Researcher: The target is Endonuclease III, with this sequence: MGNKKKAKKIEKRNIKKLKEKAKKIIKELDKLFPEAKIALNFSNPWELYIAVVLSARNRDDVVNKVTENLFKKYKTIDDYANADIKEFSKDISKLGLYKQKAKHIITAAKIIKEKYNGALPDTMEELIKLPGVGRKTANIILWNAFKKAEGIAVDTHVRRLTRLFGLTKNTNPDKIEKDLMEIIPKEKWGNLPYKLIDYGRKYCPARCQHKNCPLQKFIVKNKK

The starting minibinder is: MKEQIKKLLKASDEILDELEKIMKPLAKKADGGDEEASRQFDQVKPIILGVRRFHYKLIDILAQ

Predicted structure:
Amino acid sequence: MGNKKKAKKIEKRNIKKLKEKAKKIIKELDKLFPEAKIALNFSNPWELYIAVVLSARNRDDVVNKVTENLFKKYKTIDDYANADIKEFSKDISKLGLYKQKAKHIITAAKIIKEKYNGALPDTMEELIKLPGVGRKTANIILWNAFKKAEGIAVDTHVRRLTRLFGLTKNTNPDKIEKDLMEIIPKEKWGNLPYKLIDYGRKYCPARCQHKNCPLQKFIVKNKK
Amino acid sequence: MKEQIKKLLKASDEILDELEKIMKPLAKKADGGDEEASRQFDQVKPIILGVRRFHYKLIDILAQ
């Protein structure tokens, strides 16, 4: 008991300092990327669900090329629910895990038609029950389609950069999300992932030497 | 020729199924932060791309 409480006092996580650091980092990201947004093309919440499911381990520009034709061919929830699995699989076959994604999308269309009166649900609890939807995907959908910030979408860029800046020591995305939510104001949760993605792409890729990075002063020196 | 192409199409479809079985757990681990799983996923990706091209080329042949 005493060692646990003393270990908590010795614990490396200083919330007040982390909040101050996060505030400074976010202020600079807001200046660098005032219009950062999701790169995936969509016209409605259902199209966003499709685009996000297809985007798993695929480049956004490749997904956008696939969905440009896909959204012209399949226009209603009924079109997706009644789609032939072999034909739909071919329509998305440029993308990784396309057979599984085809099954997920057709199944989700059937669920939405039968259980949700043809409209994509707008809560975390309901979204995560859909095929191919974990917490990251649900956070993306909630923010971009419904303007609901229920958490922070943690992808490989968010994970890498938030660890690089010492905002988290965790490697698991769910634990990273919890760490970030504790120190970042809720109004910043929705757009932060896109500002970090843009920052990584423009200034600080995975193998960056950090010589000319605008945020290099926030980099922790012993981060592994 | 048609029967031989149909046999190859069935075989390539089965190969694609098996490749997805390999890639799915790698993708799950990589999404959870496993860097080695991410690297392994990227190693398999070109193989599935090649088999996928083969598969859909066979479909195009049968459609003639």

Modeller: Every structure and binding outcome here comes from computed predictions of the interface, not from measurement.

Researcher: In the first step, the binder takes E20→D and R52→F together. Which way does binding move?

Modeller: Downward: predicted binding deteriorates. In the starting design, binder E20 lies against target L97 and K99 and hydrogen-bonds to the backbone of Y98, K99 and Q100. Binder R52 bonds to the backbone of target S93 and K94. Aspartate may be too short for the first job, and phenylalanine cannot do the second, but the variant has no reliable pose and neither edit can be blamed alone. The starting design remains the parent, the best so far, on which the next edit is made.

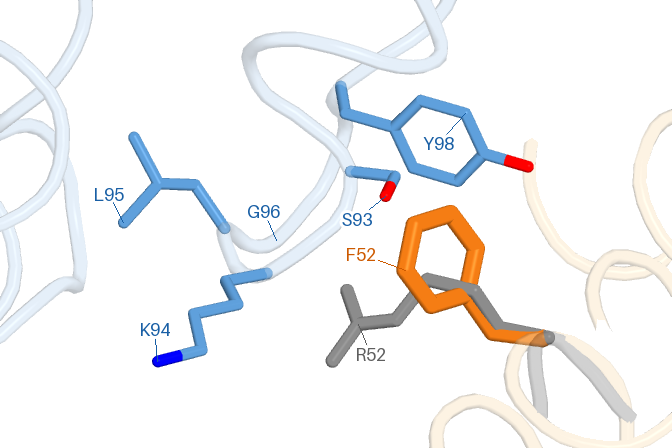
R52→F, laid onto the parent's pose near target S93, K94 and Y98, with the old side chain gray, the new one orange and target residues blue. In every panel, a dashed line is a polar contact in that particular model; the text goes by what most predictions agree on, which may be fewer bonds.

Researcher: What's the verdict on D17→Q?

Modeller: Unfavourable, with weaker binding predicted. D17, on the binder's first helix, forms a salt bridge with target K99. Glutamine is polar but uncharged, so losing that attraction is a plausible cause, although the variant cannot be placed with confidence. The parent keeps D17.

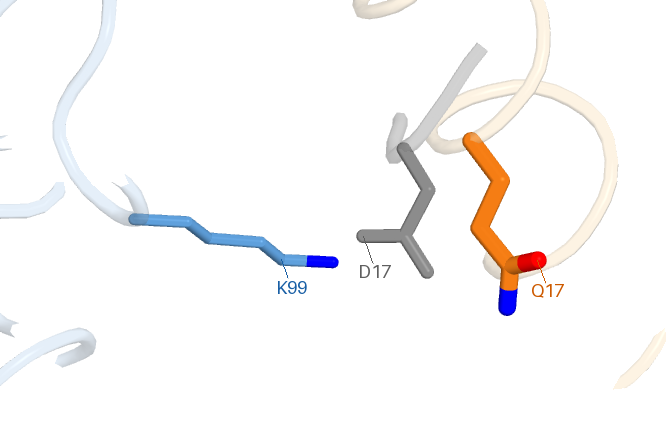
D17→Q beside target K99.

Researcher: Quick sanity check on E20→K: gain, loss, or wash?

Modeller: A predicted loss, so E20 stays. Glutamate can accept hydrogen bonds from the target backbone at Y98 through Q100. A lysine side chain cannot, and it would bring positive charge near target K99. That is an inference, since the variant's placement is uncertain.

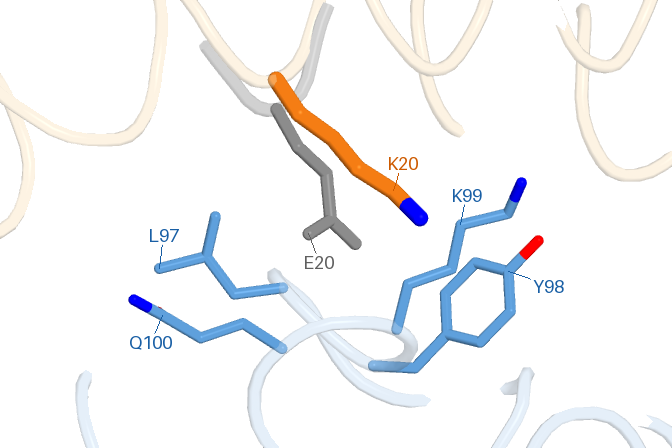
E20→K, laid onto the parent's pose near target L97, Y98, K99 and Q100.

Researcher: How would R52→A change the interaction with the target?

Modeller: It is predicted to strengthen it greatly. Alanine, on the binder's second helix, gives up arginine's bonds to the backbone of target S93 and K94 and touches only Y98. Elsewhere, binder K45 gains a hydrogen bond to target N58, and binder L49 settles against target K94 and L95. The bulky arginine may have been holding the helix away, despite its own good contacts. This variant becomes the parent.

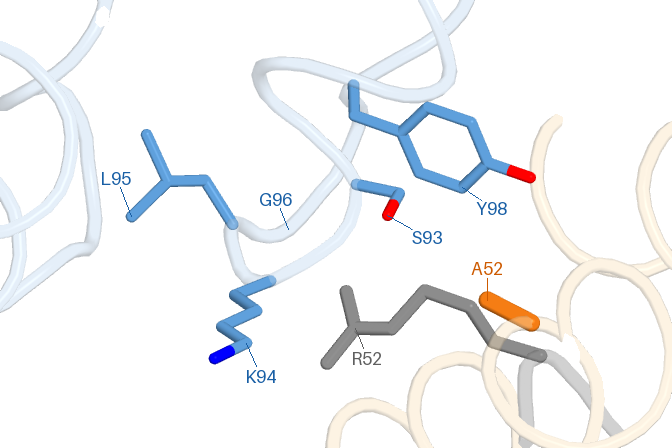
R52→A near target S93, K94, L95, G96 and Y98.

Researcher: How does G33→E change affinity?

Modeller: The prediction is that it lowers it. G33, in the loop between the binder's helices, only grazes target R159, T171 and P173. Glutamate adds a salt bridge with R159, while binder L16 loses contact with target K99. These contacts don't clearly explain the decline; perhaps the loop needs glycine's backbone freedom. G33 stays.

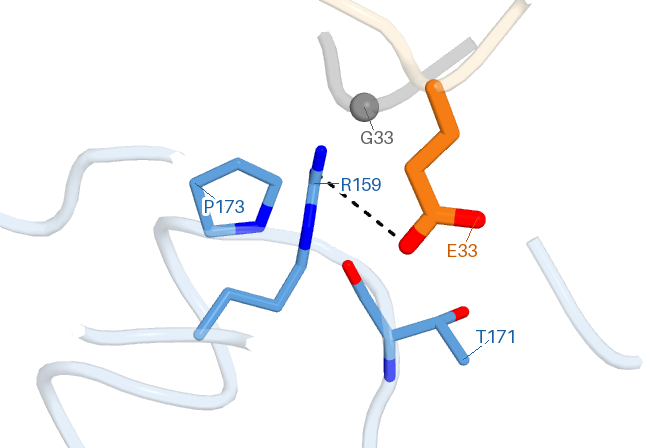
G33→E near target R159, T171 and P173.

Researcher: For E20→F with L49→Q, what is the direction of any change in binding?

Modeller: Steeply downward in the prediction. Phenylalanine rests against target L97, Y98 and K99 but cannot make glutamate's hydrogen bonds. Glutamine trades leucine's packing with target K94 and L95 for a bond to the K94 backbone. The bonds from binder K45 to target N58 and from binder Y56 to target Y98 also go. Either edit could be costly, and neither is kept.

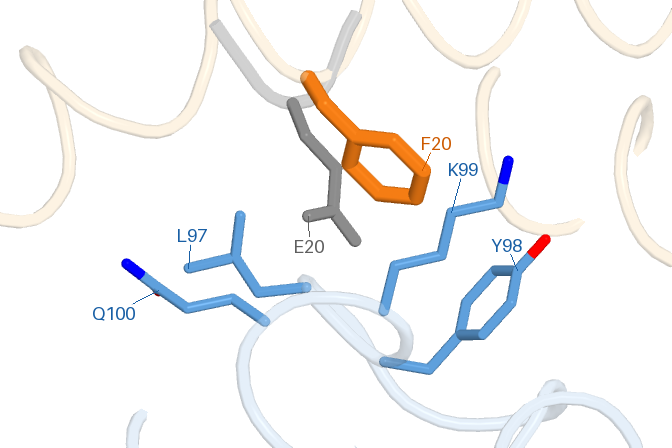
E20→F beside target L97, Y98, K99 and Q100.

Researcher: What's the verdict on G32→M?

Modeller: Neutral, with predicted binding about the same. G32 ends the binder's first helix and just brushes target T171, N172 and P173. Methionine makes firmer contact with P173, while binder L16 slips away from target K99. With no net benefit, the parent stands.

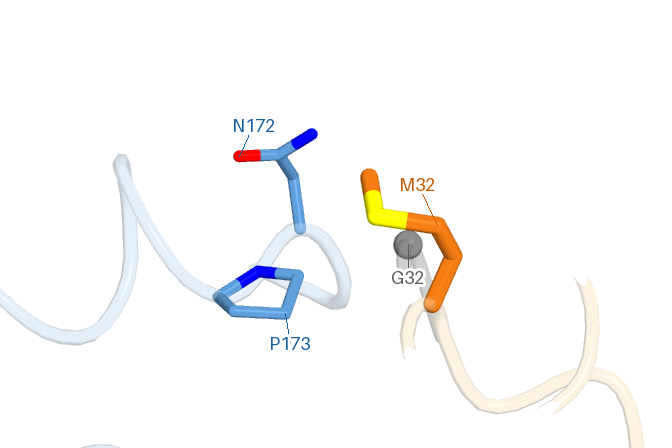
G32→M near target N172 and P173.

Researcher: And G32→H: gain, loss, or wash?

Modeller: A wash, as modelled. Histidine is much larger than glycine, yet it only skims the same target residues, T171 through P173. The parent keeps its glycine.

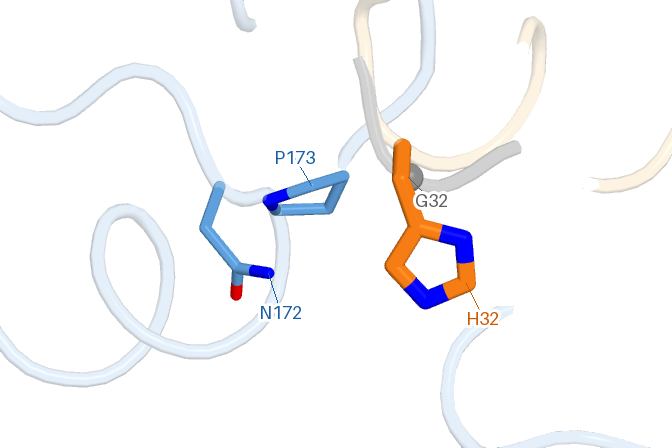
G32→H near target N172 and P173.

Researcher: How would K45→Q together with Y56→W change the interaction?

Modeller: They would be expected to weaken it. Binder Q45 keeps lysine's hydrogen bond to the backbone of target R57 but loses the one to N58. Binder W56 still meets target K90 and S93 and bonds to Y98, but lacks tyrosine's packing against Y98. Binder L16 and L49 also lose contact with target K99 and K94, respectively. The effects of the two edits can't be separated, and both are dropped.

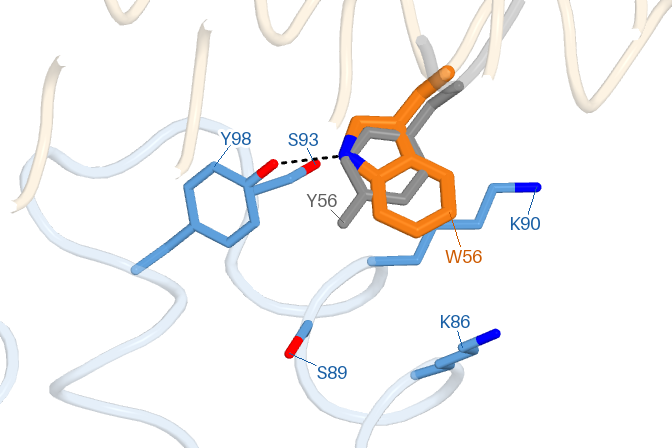
Y56→W near target S89, K90, S93 and Y98.

Researcher: How does K24→I change affinity for the target?

Modeller: It raises the predicted affinity. At this position on the binder's first helix, both side chains lie against target Q100, so the contacts alone don't explain it. Isoleucine may offer a firmer nonpolar surface, and it removes a positive charge facing a lysine-rich part of the target. I24 joins A52 in the parent.

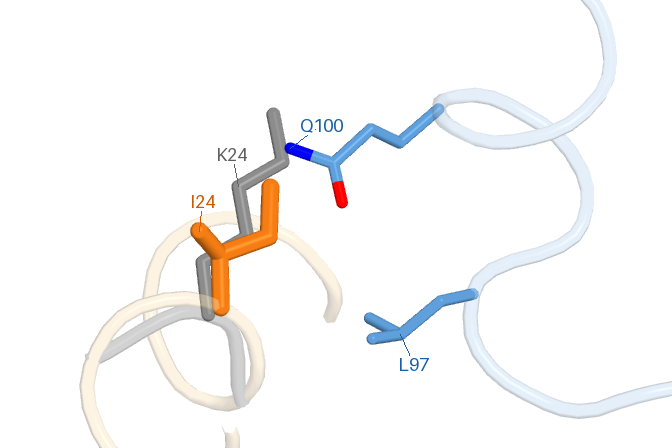
K24→I beside target L97 and Q100.

Researcher: Which way does binding go with A52→V?

Modeller: Downward, by the prediction. Valine touches target S93 as well as Y98, but binder L49 comes away from target K94 and L95, and binder Y56 loses its hydrogen bond to Y98. L49 also lacked that packing with arginine at 52, which suggests that even modest bulk here keeps the helix from seating. Alanine stays.

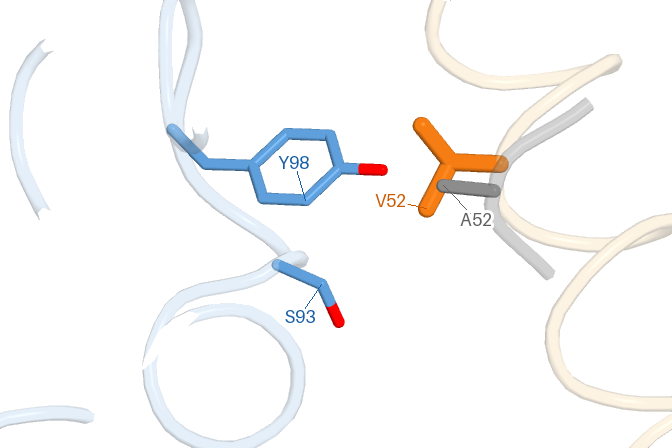
A52→V beside target S93 and Y98.

Researcher: What's the verdict on G32→N?

Modeller: Neutral: computed binding is essentially unchanged, and the edit isn't kept. Asparagine, like glycine, makes only glancing contact with target T171 through P173. Given the similar results for methionine and histidine, this looks like a tolerant position at the interface's edge.

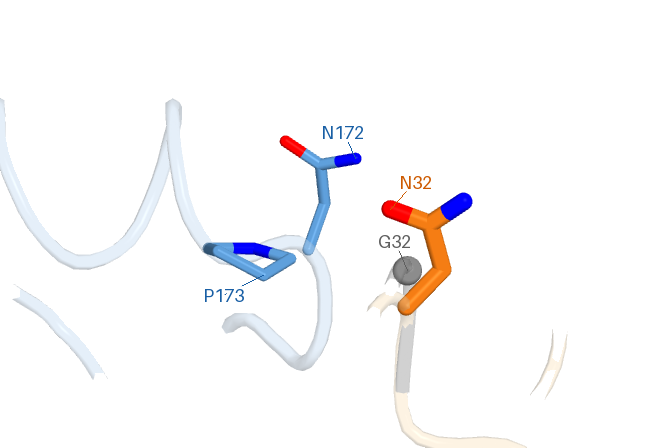
G32→N near target N172 and P173.

Researcher: Quick check on L9→A with L16→I: gain, loss, or wash?

Modeller: A predicted gain. Binder position 9 has no lasting target contact with either side chain, and I16 meets target Y98 and K99 as leucine does in the parent. The new contact is farther along the first helix, where binder I24 now reaches target L97. A small shift of the helix could be responsible, but neither edit can take the credit alone. Both go into the parent.

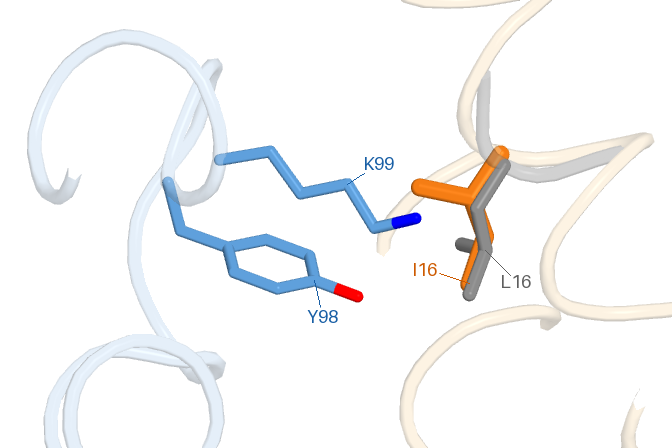
L16→I beside target Y98 and K99.

Researcher: How would I59→E change the interaction?

Modeller: It likely wouldn't, according to the prediction. Neither isoleucine nor glutamate engages the target consistently from this spot near the end of the binder's second helix, which may be why adding a charge matters so little. The parent keeps I59.

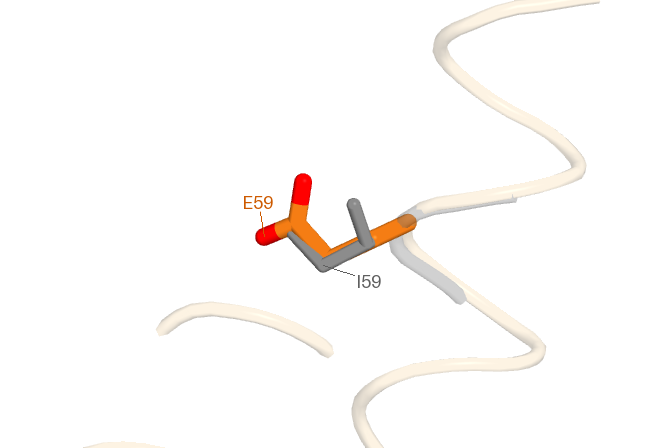
I59→E, with no target residue close enough to be drawn.

Researcher: What does A27→E do to affinity?

Modeller: It leaves the expected affinity about where it is. Binder A27 sits at the fringe of target R57 and L97. The longer glutamate leans on L97 but forms no salt bridge with R57, so its charge seems to find no partner. The edit isn't carried forward.

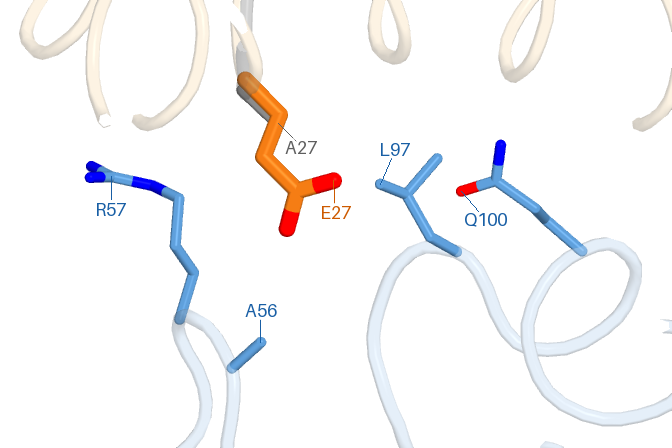
A27→E near target R57, L97 and Q100.

Researcher: For E20→L with A52→L, which direction does binding take?

Modeller: Sharply downward, as predicted, and no dependable pose emerges. Leucine at binder position 20 cannot make glutamate's hydrogen bonds to the target backbone, and leucine at 52 adds bulk where alanine fits against target Y98. Earlier single edits make both suspect, though their shares are unknown. The parent is unchanged.

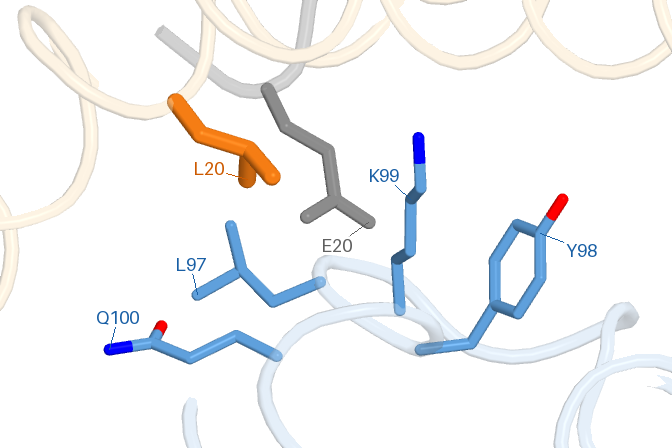
E20→L near target L97, Y98, K99 and Q100.

Researcher: What's the verdict on D60→E?

Modeller: Neutral, with little change in modelled binding. Binder D60 forms a salt bridge with target K90, whereas glutamate holds no stable contact despite its identical charge. That bridge near the helix end may therefore contribute little. D60 stays.

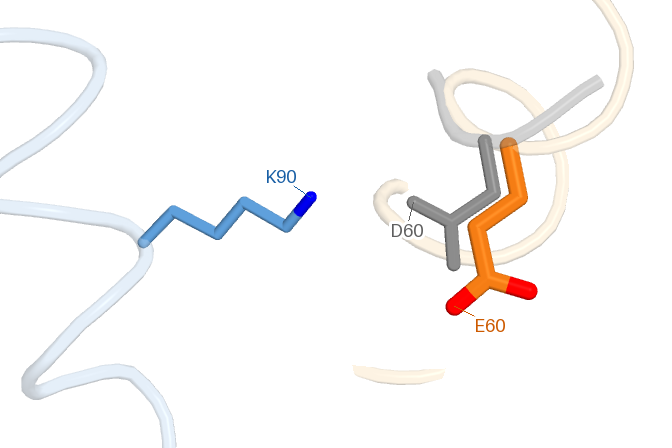
D60→E near target K90.

Researcher: Which design is best overall?

Modeller: The one carrying L9→A, L16→I, K24→I and R52→A. It is predicted to bind far better than the start, and its interface is modelled with confidence. Its sequence is: MKEQIKKLAKASDEIIDELEKIMIPLAKKADGGDEEASRQFDQVKPIILGVARFHYKLIDILAQ

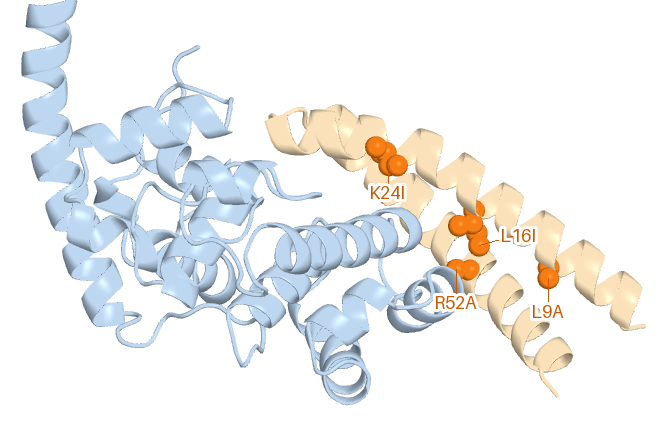
The whole final complex, with the target pale blue, the binder pale orange and the side chains that differ from the start as orange spheres.

Researcher: So what does this target want from a binder?

Modeller: The predictions favour acidic and nonpolar side chains arranged around the target's L97 to Q100 stretch. On the binder's first helix, that means glutamate at 20 to hydrogen-bond with the target backbone, and aspartates at 13 and 17 to pair with target K99. Isoleucine at 24 covers target L97 and Q100, and a nonpolar residue at 16 meets Y98 and K99.

On the second helix, they favour a small alanine at 52, which appears to let binder L49 reach target K94 and L95, and binder K45 reach target N58. Binder Y56 supplies an aromatic ring and a hydrogen bond at target Y98. Binder S38, F41 and D42 gather around target R57, and binder E35 pairs with target R159, though these, like D13, are untested by any edit.

They disfavour replacing the binder's E20, neutralising D17, enlarging A52 or putting glutamate at loop position 33. The edits at 45, 49 and 56 fare poorly too, but appear only in pairs, while those at 27, 32, 59 and 60 make little difference. An added contact is no guarantee of better predicted binding, so judge each side chain also by what it lets its neighbours do.